# Mutating a nanobody against a Flavobacterium DUF1987 protein

The target is a DUF1987 domain-containing protein from Flavobacterium, and the sequence shown may cover just one domain. The binding site spans strand, loop and helix, mixing hydrophobic side chains with acidic and basic ones.

Target sequence: MDRIYQIRKQNNQIGNHAGFTLNCSFKKQETSIKTVDFAIDEYEAQWKEATLEGIAIFYAFYKEHFSGELTITIKNIKWFPVDTRDIIVTYVIIRALCEWFQLDFKPILDQYQFESVLFLNDFSFETKDDIHFFIN

The binder is a 120-residue nanobody (VHH), whose three variable loops are CDR1, CDR2 and CDR3. Residues are numbered sequentially along each chain, without an antibody numbering scheme.

Starting binder: QVQLQESGGGSVQAGGSLRLSCVASGSVSSIKMMDWYRQAPGKQRELVAGIMSSDDIYYGDFVKGRFTISRDNAKNTVYLQMDSLKPEDTAVYYCAASTRSGSGKKERYWGHGTQVTVSS

Backbone model:
């Protein structure tokens, strides 16, 4: 089942917005293998490098605790001009994968390279109902 | 600053195989990832496969294990082994490279493309 993980928050007039529609599977086995599949359009593809960086960071942690074949399929990358930056994309994918596997994201994300976005740790992913707040 | 030359395209029967090559030249040390895209007439260009300088590999969802990307760093070449080819794989296949400067500026370079035709 695909899941949607999205964060949209502002800090000092700087927007921070990124999201993913993704699916994960894990097959336990002795040899650890990571497979990343993309089903995204060419505009979303500008975020491939930042996404892959975050997956690599997550996987370095994940493979120390679980042996097997991990498959991650990215079906959509939600982004907005100005509000989406590489660091936000990398932050959000790490946190999304932790949420998928019910792992604590703080040991991974509390490193200095994410310092400017660590305030996001205090916020949950948006729900689908957040976008239907405004009524006529 | 980076030039890309594809080769290895051609015509095959369904179920056949082809191996595409992409040779990079110029400022190759700045390359962070190389990937393959394809475009069939009337369709959007879509990701096929890629490899990062860290050796992390990724694929388009439609690949489903039929294609394999690899790299020979000594030759600045990436390869796309395409097996179990289907008529819907018919497209022009483009090699692309993404670079990052010391200041973090991103640049993207494309090859001219190589035609792959799969007949039923």
């Amino acid at each position: 089942m695909d899941r949607i993980y999205q964060i949209r928050k502002q800090n000092n007039q700087i927007g921070n917005h990124a999201g993913f529609t993704l699916n994960c599977s894990f097959k336990k086995q002795e040899t650890s293998i990571k497979t990343v599949d993309f089903a995204i359009d060419e505009y979303e593809a500008q975020w491939k490098e930042a996404t892959l960086e975050g997956i690599a960071i997550f996987y370095a942690f994940y493979k120390e605790h679980f042996s097997g074949e991990l498959t991650i399929t990215i079906k959509n990358i939600k982004w907005f001009p100005v509000d989406t930056r590489d660091i936000i994309v990398t932050y959000v994918i790490i946190r999304a994968l932790c949420e998928w596997f019910q792992l604590d994201f703080k040991p991974i994300l509390d490193q200095y390279q994410f310092e400017s976005v660590l305030f996001l740790n205090d916020f949950s992913f948006e729900t689908k109902d957040d976008i239907h707040f405004f009524i006529n | 600053q980076v030039q890309l030359q594809e080769s290895g395209g051609g015509s095959v029967q369904a179920g056949g195989s082809l191996r595409l090559s992409c040779v990079a030249s110029g400022s190759v040390s700045s390359i962070k990832m190389m990937d393959w895209y394809r475009q069939a007439p009337g369709k959007q260009r879509e990701l096929v496969a890629g490899i990062m300088s860290s050796d992390d590999i990724y694929y388009g969802d439609f690949v489903k294990g039929r294609f394999t990307i690899s790299r020979d760093n000594a030759k600045n070449t990436v390869y796309l082994q395409m097996d179990s080819l289907k008529p819907e794989d018919t497209a022009v296949y483009y090699c692309a490279a993404s670079t990052r400067s010391g200041s973090g500026k991103k640049e993207r370079y494309w090859g001219h493309g190589t035609q792959v035709t799969v007949s039923s």

All structures and binding effects described here are computed, and would need confirming by experiment. Each design mutates the parent, meaning the best binder so far, and is compared with it. Mutations are always in the binder, and target residues are identified as such.

Design 1. Y58S in CDR2, with R100G and K106T in CDR3, is predicted to be severely damaging. In the parent, Y58 lies against target V36, F38, K48 and L52, R100 forms salt bridges with target E49 and D86, and K106 also pairs with D86. The variant cannot be placed reliably on the target. Losing an aromatic ring and two positive charges is a plausible cause, though their separate costs are unresolved.

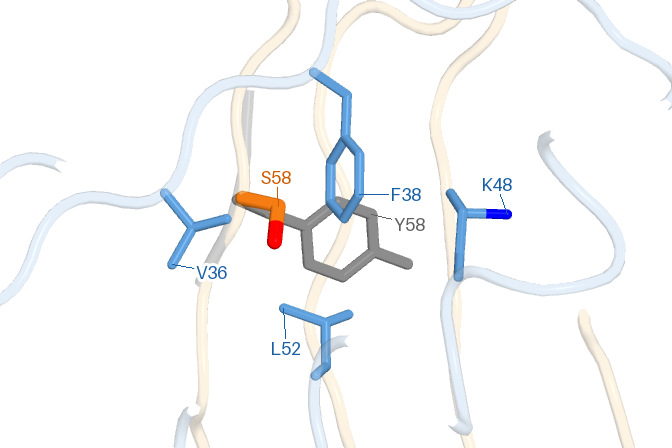
Y58S is overlaid on the parent's pose beside target V36, F38, K48 and L52, with the old side chain gray, the new one orange and target residues blue. The close-ups each come from a single predicted structure, whose polar contacts are dashed; only those that persist from model to model count as bonds in the text.

Design 2. With K32R in CDR1, the modelled interface improves. The lysine only grazes target E49, whereas the arginine forms a salt bridge with target E53. Since both are positive, the gain probably comes from arginine's slightly longer reach and its broad guanidinium group, which is well shaped to meet a carboxylate. This design becomes the parent.

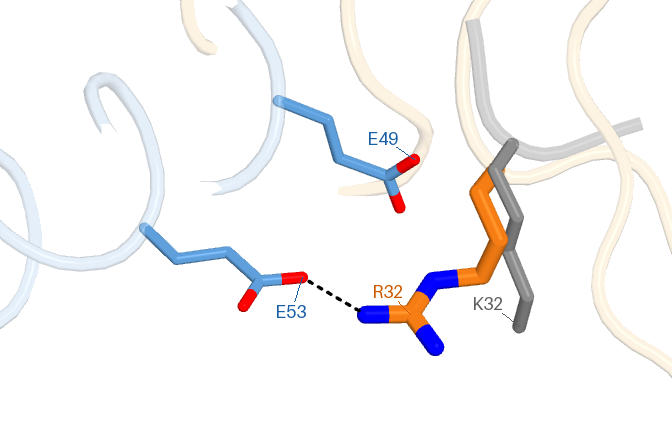
K32R is shown with target E49 and E53.

Design 3. S98M in CDR3 underperforms badly in silico. The serine makes marginal contact with target E49, and with methionine the model finds no dependable binding arrangement. So slight a contact does not explain so large a loss, and the parent is unchanged.

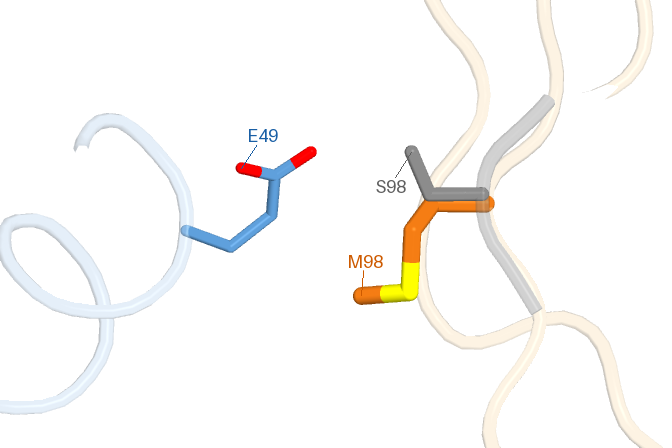
S98M is shown beside target E49.

Design 4. K106L is predicted to weaken binding sharply. The parent's lysine forms a salt bridge with target D86, while the leucine variant has no well-defined position on the target. Leucine keeps a hydrocarbon chain but has nothing to offer an aspartate, which suggests that the charged tip is what matters. The lysine stays.

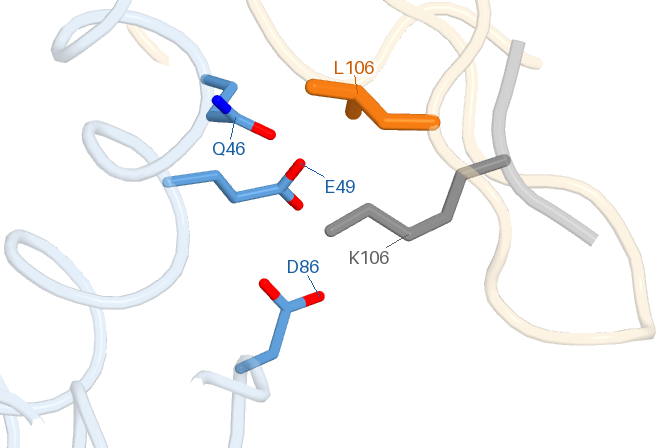
K106L is shown with target Q46, E49 and D86.

Design 5. S29F in CDR1, D55G in CDR2 and S98M are together predicted to be neutral. Positions 29 and 55 make no lasting contact with the target before or after mutation. M98 now rests against target E49, which the serine only brushes. The contacts do not reveal why methionine is tolerated here but not in design 3. With no net gain, the parent is retained.

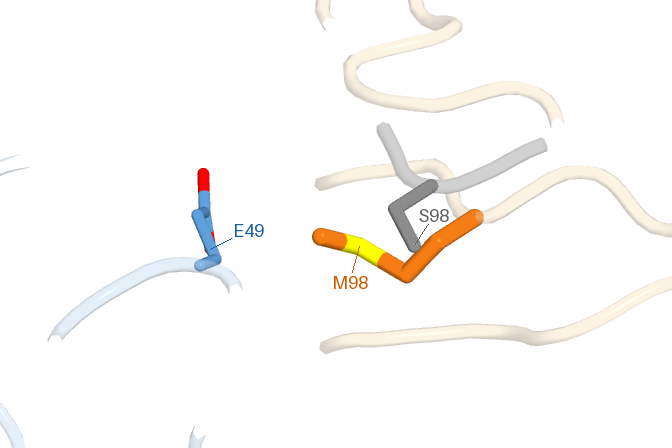
S98M is shown next to target E49.

Design 6. When D56Y and Y58G in CDR2 are combined with R108Q in CDR3, the modelled interface deteriorates greatly, and no reliable complex emerges. The mutations remove the salt bridge between D56 and target K34, as well as the ring that covers target V36, F38, K48 and L52. Any relief from taking the positive R108 away from target K48 is apparently outweighed. None is carried forward.

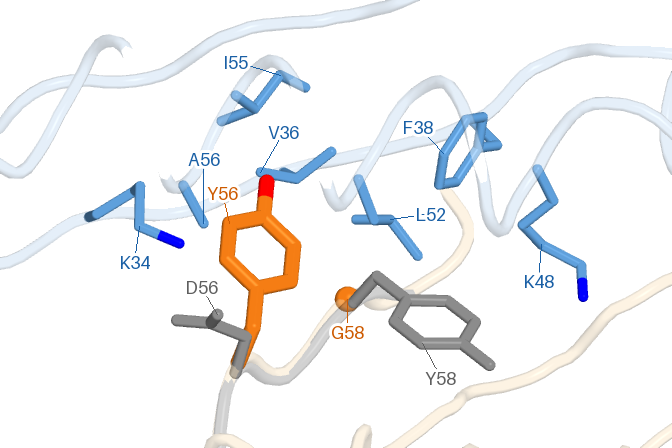
Y58G and D56Y are overlaid on the parent's pose near target K34, V36, F38, K48 and L52.

Design 7. R32T, D35Y and Y59R, spread over CDR1 and CDR2, are predicted to be highly deleterious. The binder adopts a different pose. T32 only skims target E53, where arginine makes a salt bridge, and Y35 lies against target E49 in place of the aspartate's bridge to target K48. Position 59 loses its backbone hydrogen bonds with target V36 and F38. Several anchors disappear at once, so no single mutation can be blamed, and the parent stands.

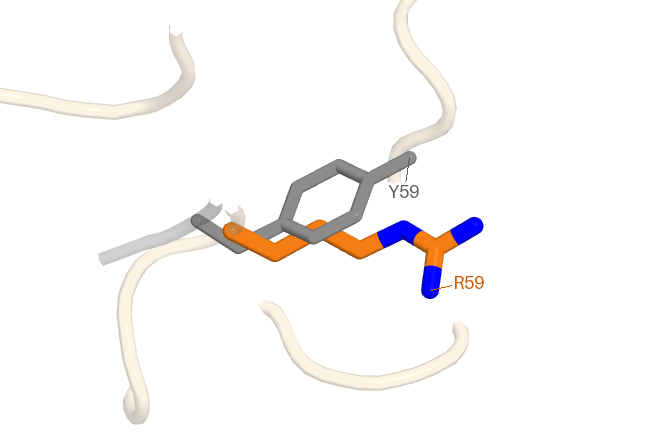
Y59R is shown with the parent overlaid on the new pose and no target residue near enough to draw.

Design 8. The combination of M33L in CDR1, S53R in CDR2 and S98R in CDR3 strongly underperforms in silico. In the parent, M33 lies against target E49, S98 scarcely reaches it, and S53 has no regular partner. The variant's placement is uncertain. Branched leucine or the bulky arginines may fit poorly, and extra positive charge near acidic residues is evidently no guarantee of a predicted gain. The set is discarded.

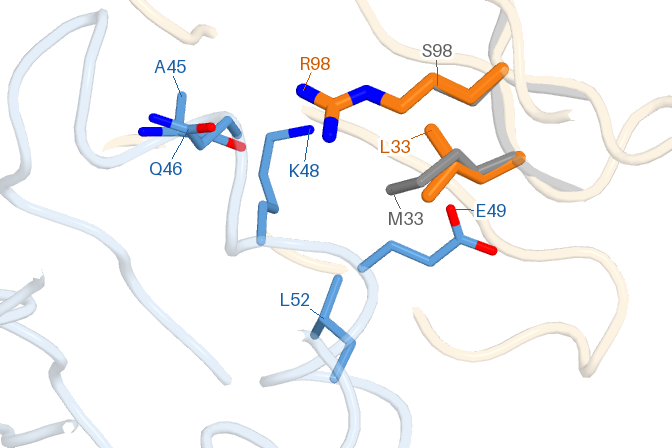
M33L and S98R are overlaid on the parent's pose near target A45, Q46, K48, E49 and L52.

Design 9. Y59F, R100W and R108K are predicted to weaken binding greatly, and the model cannot settle on a complex. Y59F should still permit backbone hydrogen bonds with target V36 and F38, and R108K preserves the positive charge near target K48. R100W is the most drastic change chemically, putting a neutral ring near target E49, E53 and D86. However, R100 touches these only lightly in this parent, so the cause remains uncertain. The parent is kept.

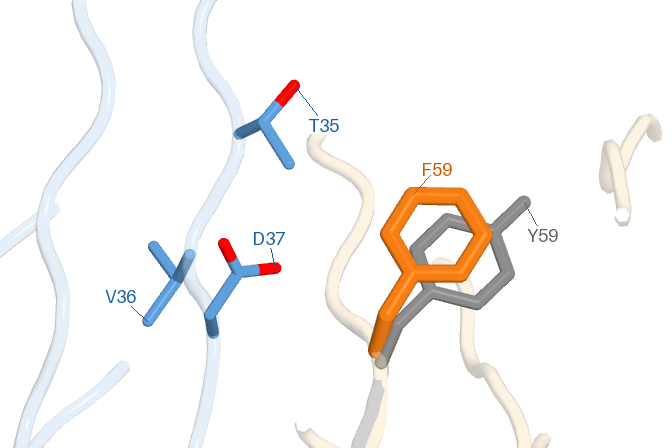
Y59F is shown alongside target T35, V36 and D37.

Design 10. S30N in CDR1, with E107S and R108N in CDR3, is predicted to be advantageous. Positions 30 and 107 have no persistent target contact in either form. R108 sits near the similarly charged target K48, whereas N108 is neutral and has no regular partner. Relief of repulsion is a reasonable explanation, although no design tests R108N alone. The gain comes despite the loss of a hydrogen bond from framework Y37 to target K48. All three mutations pass into the new parent.

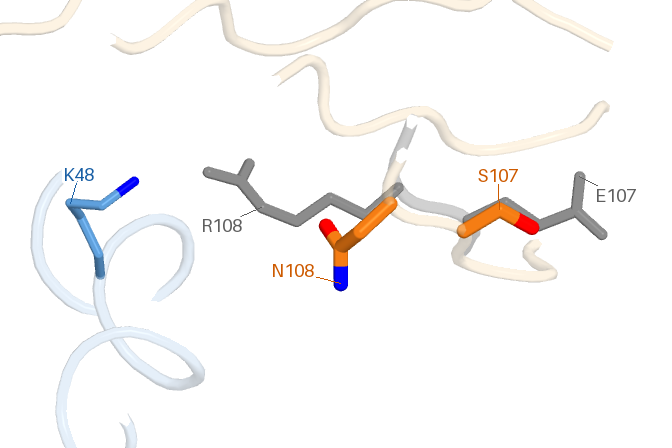
R108N and E107S are shown with target K48.

Design 11. Y59L underperforms in silico. Leucine preserves the backbone hydrogen bonds with target V36 and F38, but the neighbouring binder residue Y58 loses contact with target V36. The tyrosine at 59 may therefore act indirectly, holding this stretch of CDR2 in position. It is retained.

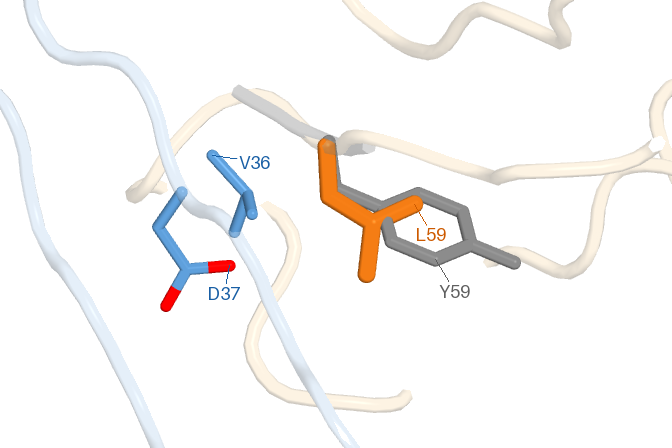
Y59L is shown beside target V36 and D37.

Design 12. K106L, applied to the current parent, is predicted to be severely deleterious. The salt bridge with target D86 disappears, leaving the leucine in only glancing contact with target E49. Agreement with design 4 in a second background supports the inference that this position needs its positive charge. K106 is kept.

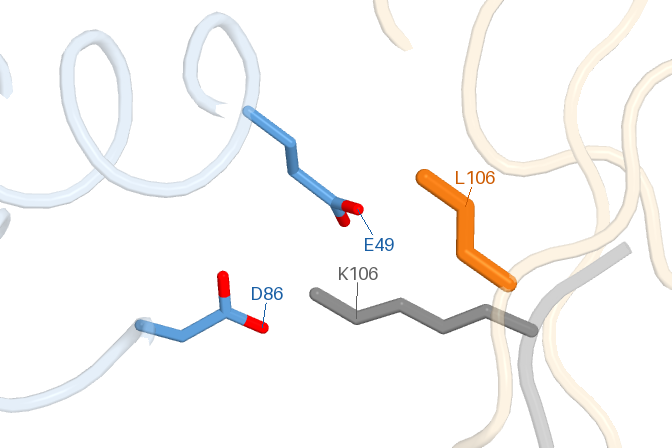
K106L is shown with target E49 and D86.

Design 13. The modelled interface deteriorates sharply with M33F. Phenylalanine lies against target E49 just as methionine does, but the adjacent binder residue R32 loses its salt bridge with target E53. A rigid ring may displace CDR1 where a slender, flexible chain fits easily. Methionine remains in the parent.

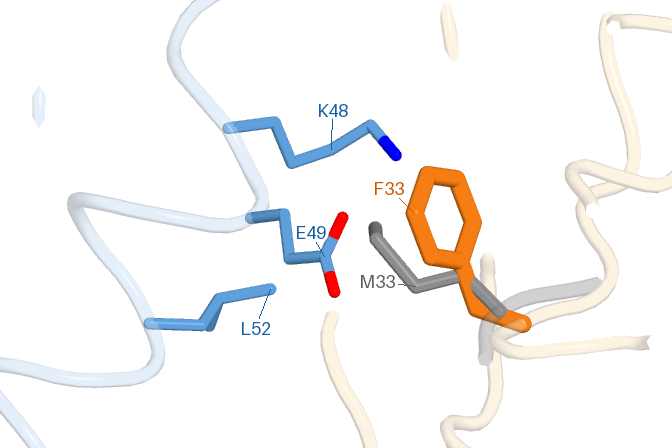
M33F is shown with target K48, E49 and L52.

Design 14. Y58S on its own is predicted to be very damaging. Serine still contacts target F38 and L52, but no longer reaches V36 or K48. Tyrosine's broad ring probably matters because it links the strand residues V36 and F38 to the helix residues K48 and L52, burying nonpolar surface on both. This loss alone could account for much of the result in design 1. Y58 stays.

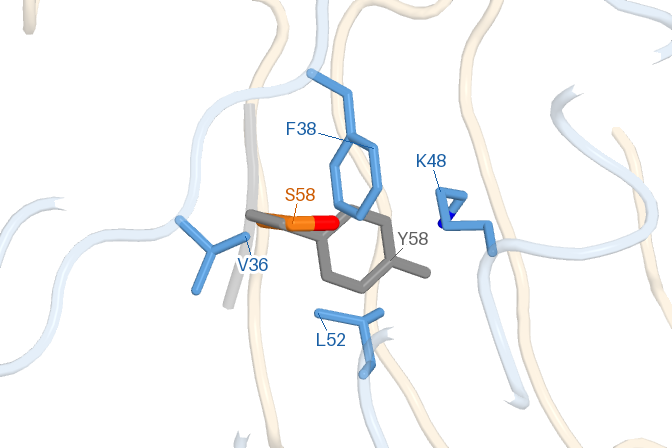
Y58S is shown among target V36, F38, K48 and L52.

Design 15. R100D is predicted to weaken binding substantially. The arginine forms a salt bridge with target E49 in this parent, while the aspartate makes no sustained target contact. Shortening the side chain and reversing its charge removes an attraction and probably adds repulsion from the acidic surface. The arginine is retained.

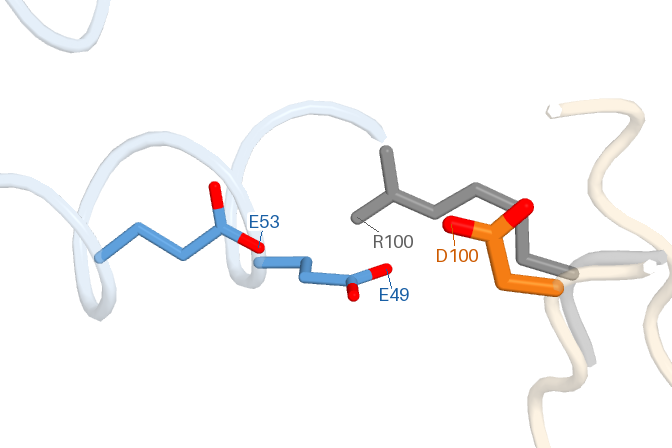
R100D is shown with target E49 and E53.

Design 16. R32G, D35E and Y58R together underperform by a wide margin in silico, yielding no trustworthy complex. Glycine cannot make the salt bridges that R32 has with target E49 and E53. Glutamate keeps the charge that pairs D35 with target K48, but is longer. Arginine at 58 replaces the aromatic ring and would bring a positive charge near that same lysine. Design 14 suggests that losing the ring could suffice, and the parent is unchanged.

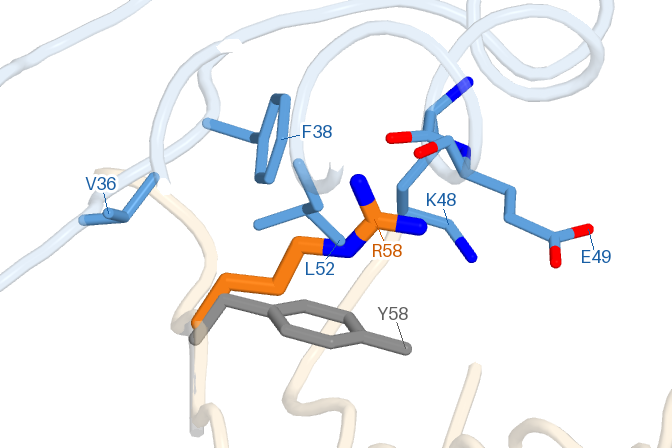
Y58R is overlaid on the parent's pose near target V36, F38, K48, E49 and L52.

Design 17. S98M, made in the current parent, is predicted to be beneficial. Here the serine has no consistent target contact, while methionine reaches target E49, plausibly lying along the nonpolar part of its side chain. The same mutation is highly damaging in the model of design 3, whose parent lacks S30N, E107S and R108N. Those changes may help CDR3 accommodate methionine, though the contacts do not show how. The mutation is carried forward.

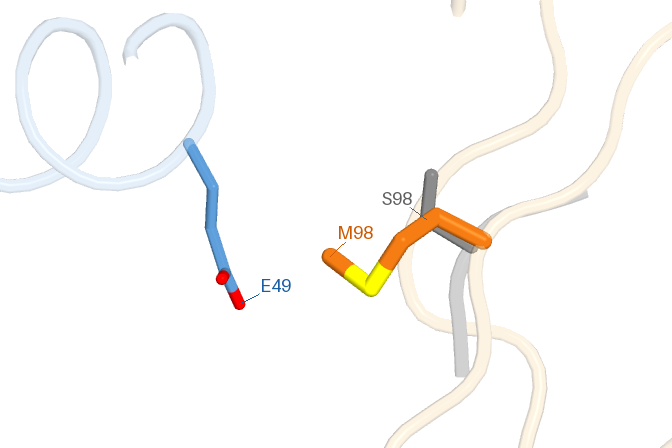
S98M is shown with target E49.

Design 17 is the best overall. It carries S30N, K32R, S98M, E107S and R108N, has a confidently modelled interface, and far outperforms the starting binder in silico. In this complex, R32 pairs with target E49, and the hydrogen bond from Y37 to target K48 is present again.

Final binder: QVQLQESGGGSVQAGGSLRLSCVASGSVSNIRMMDWYRQAPGKQRELVAGIMSSDDIYYGDFVKGRFTISRDNAKNTVYLQMDSLKPEDTAVYYCAAMTRSGSGKKSNYWGHGTQVTVSS

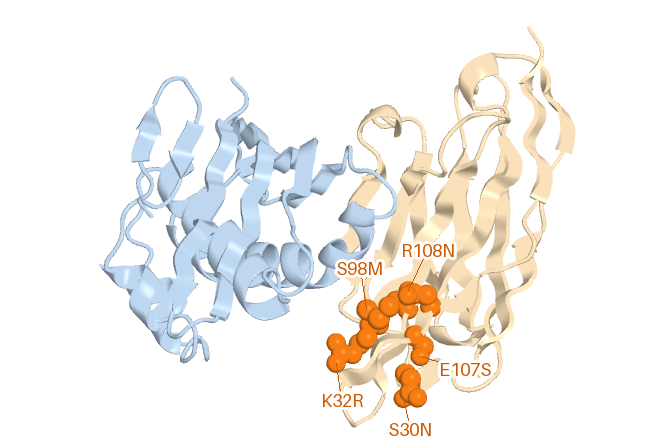
The whole final complex shows the target in pale blue and the binder in pale orange, with side chains that differ from the start as orange spheres.

Against this target, the predictions favor a large aromatic side chain at binder position 58, covering target V36, F38, K48 and L52. Beside it, they prefer tyrosine to leucine at 59, where the backbone hydrogen bonds to the target strand. Binder L47 and M52 add nonpolar contact, and Y37 and D61 add hydrogen bonds, though none of these four is tested by mutation.

The predictions also favor long, positive side chains facing target E49, E53 and D86: arginine at binder positions 32 and 100, and lysine at 106. Binder D35 and D56 complement target K48 and K34, and a neutral residue at 108 appears preferable near K48, although the evidence for these three comes only from combined mutations. Flexible methionine suits position 33, and suits 98 in the right background. The changes to avoid, according to the models, are shrinking residue 58, removing or reversing the positive charges that meet the acidic patch, and placing a rigid ring at 33.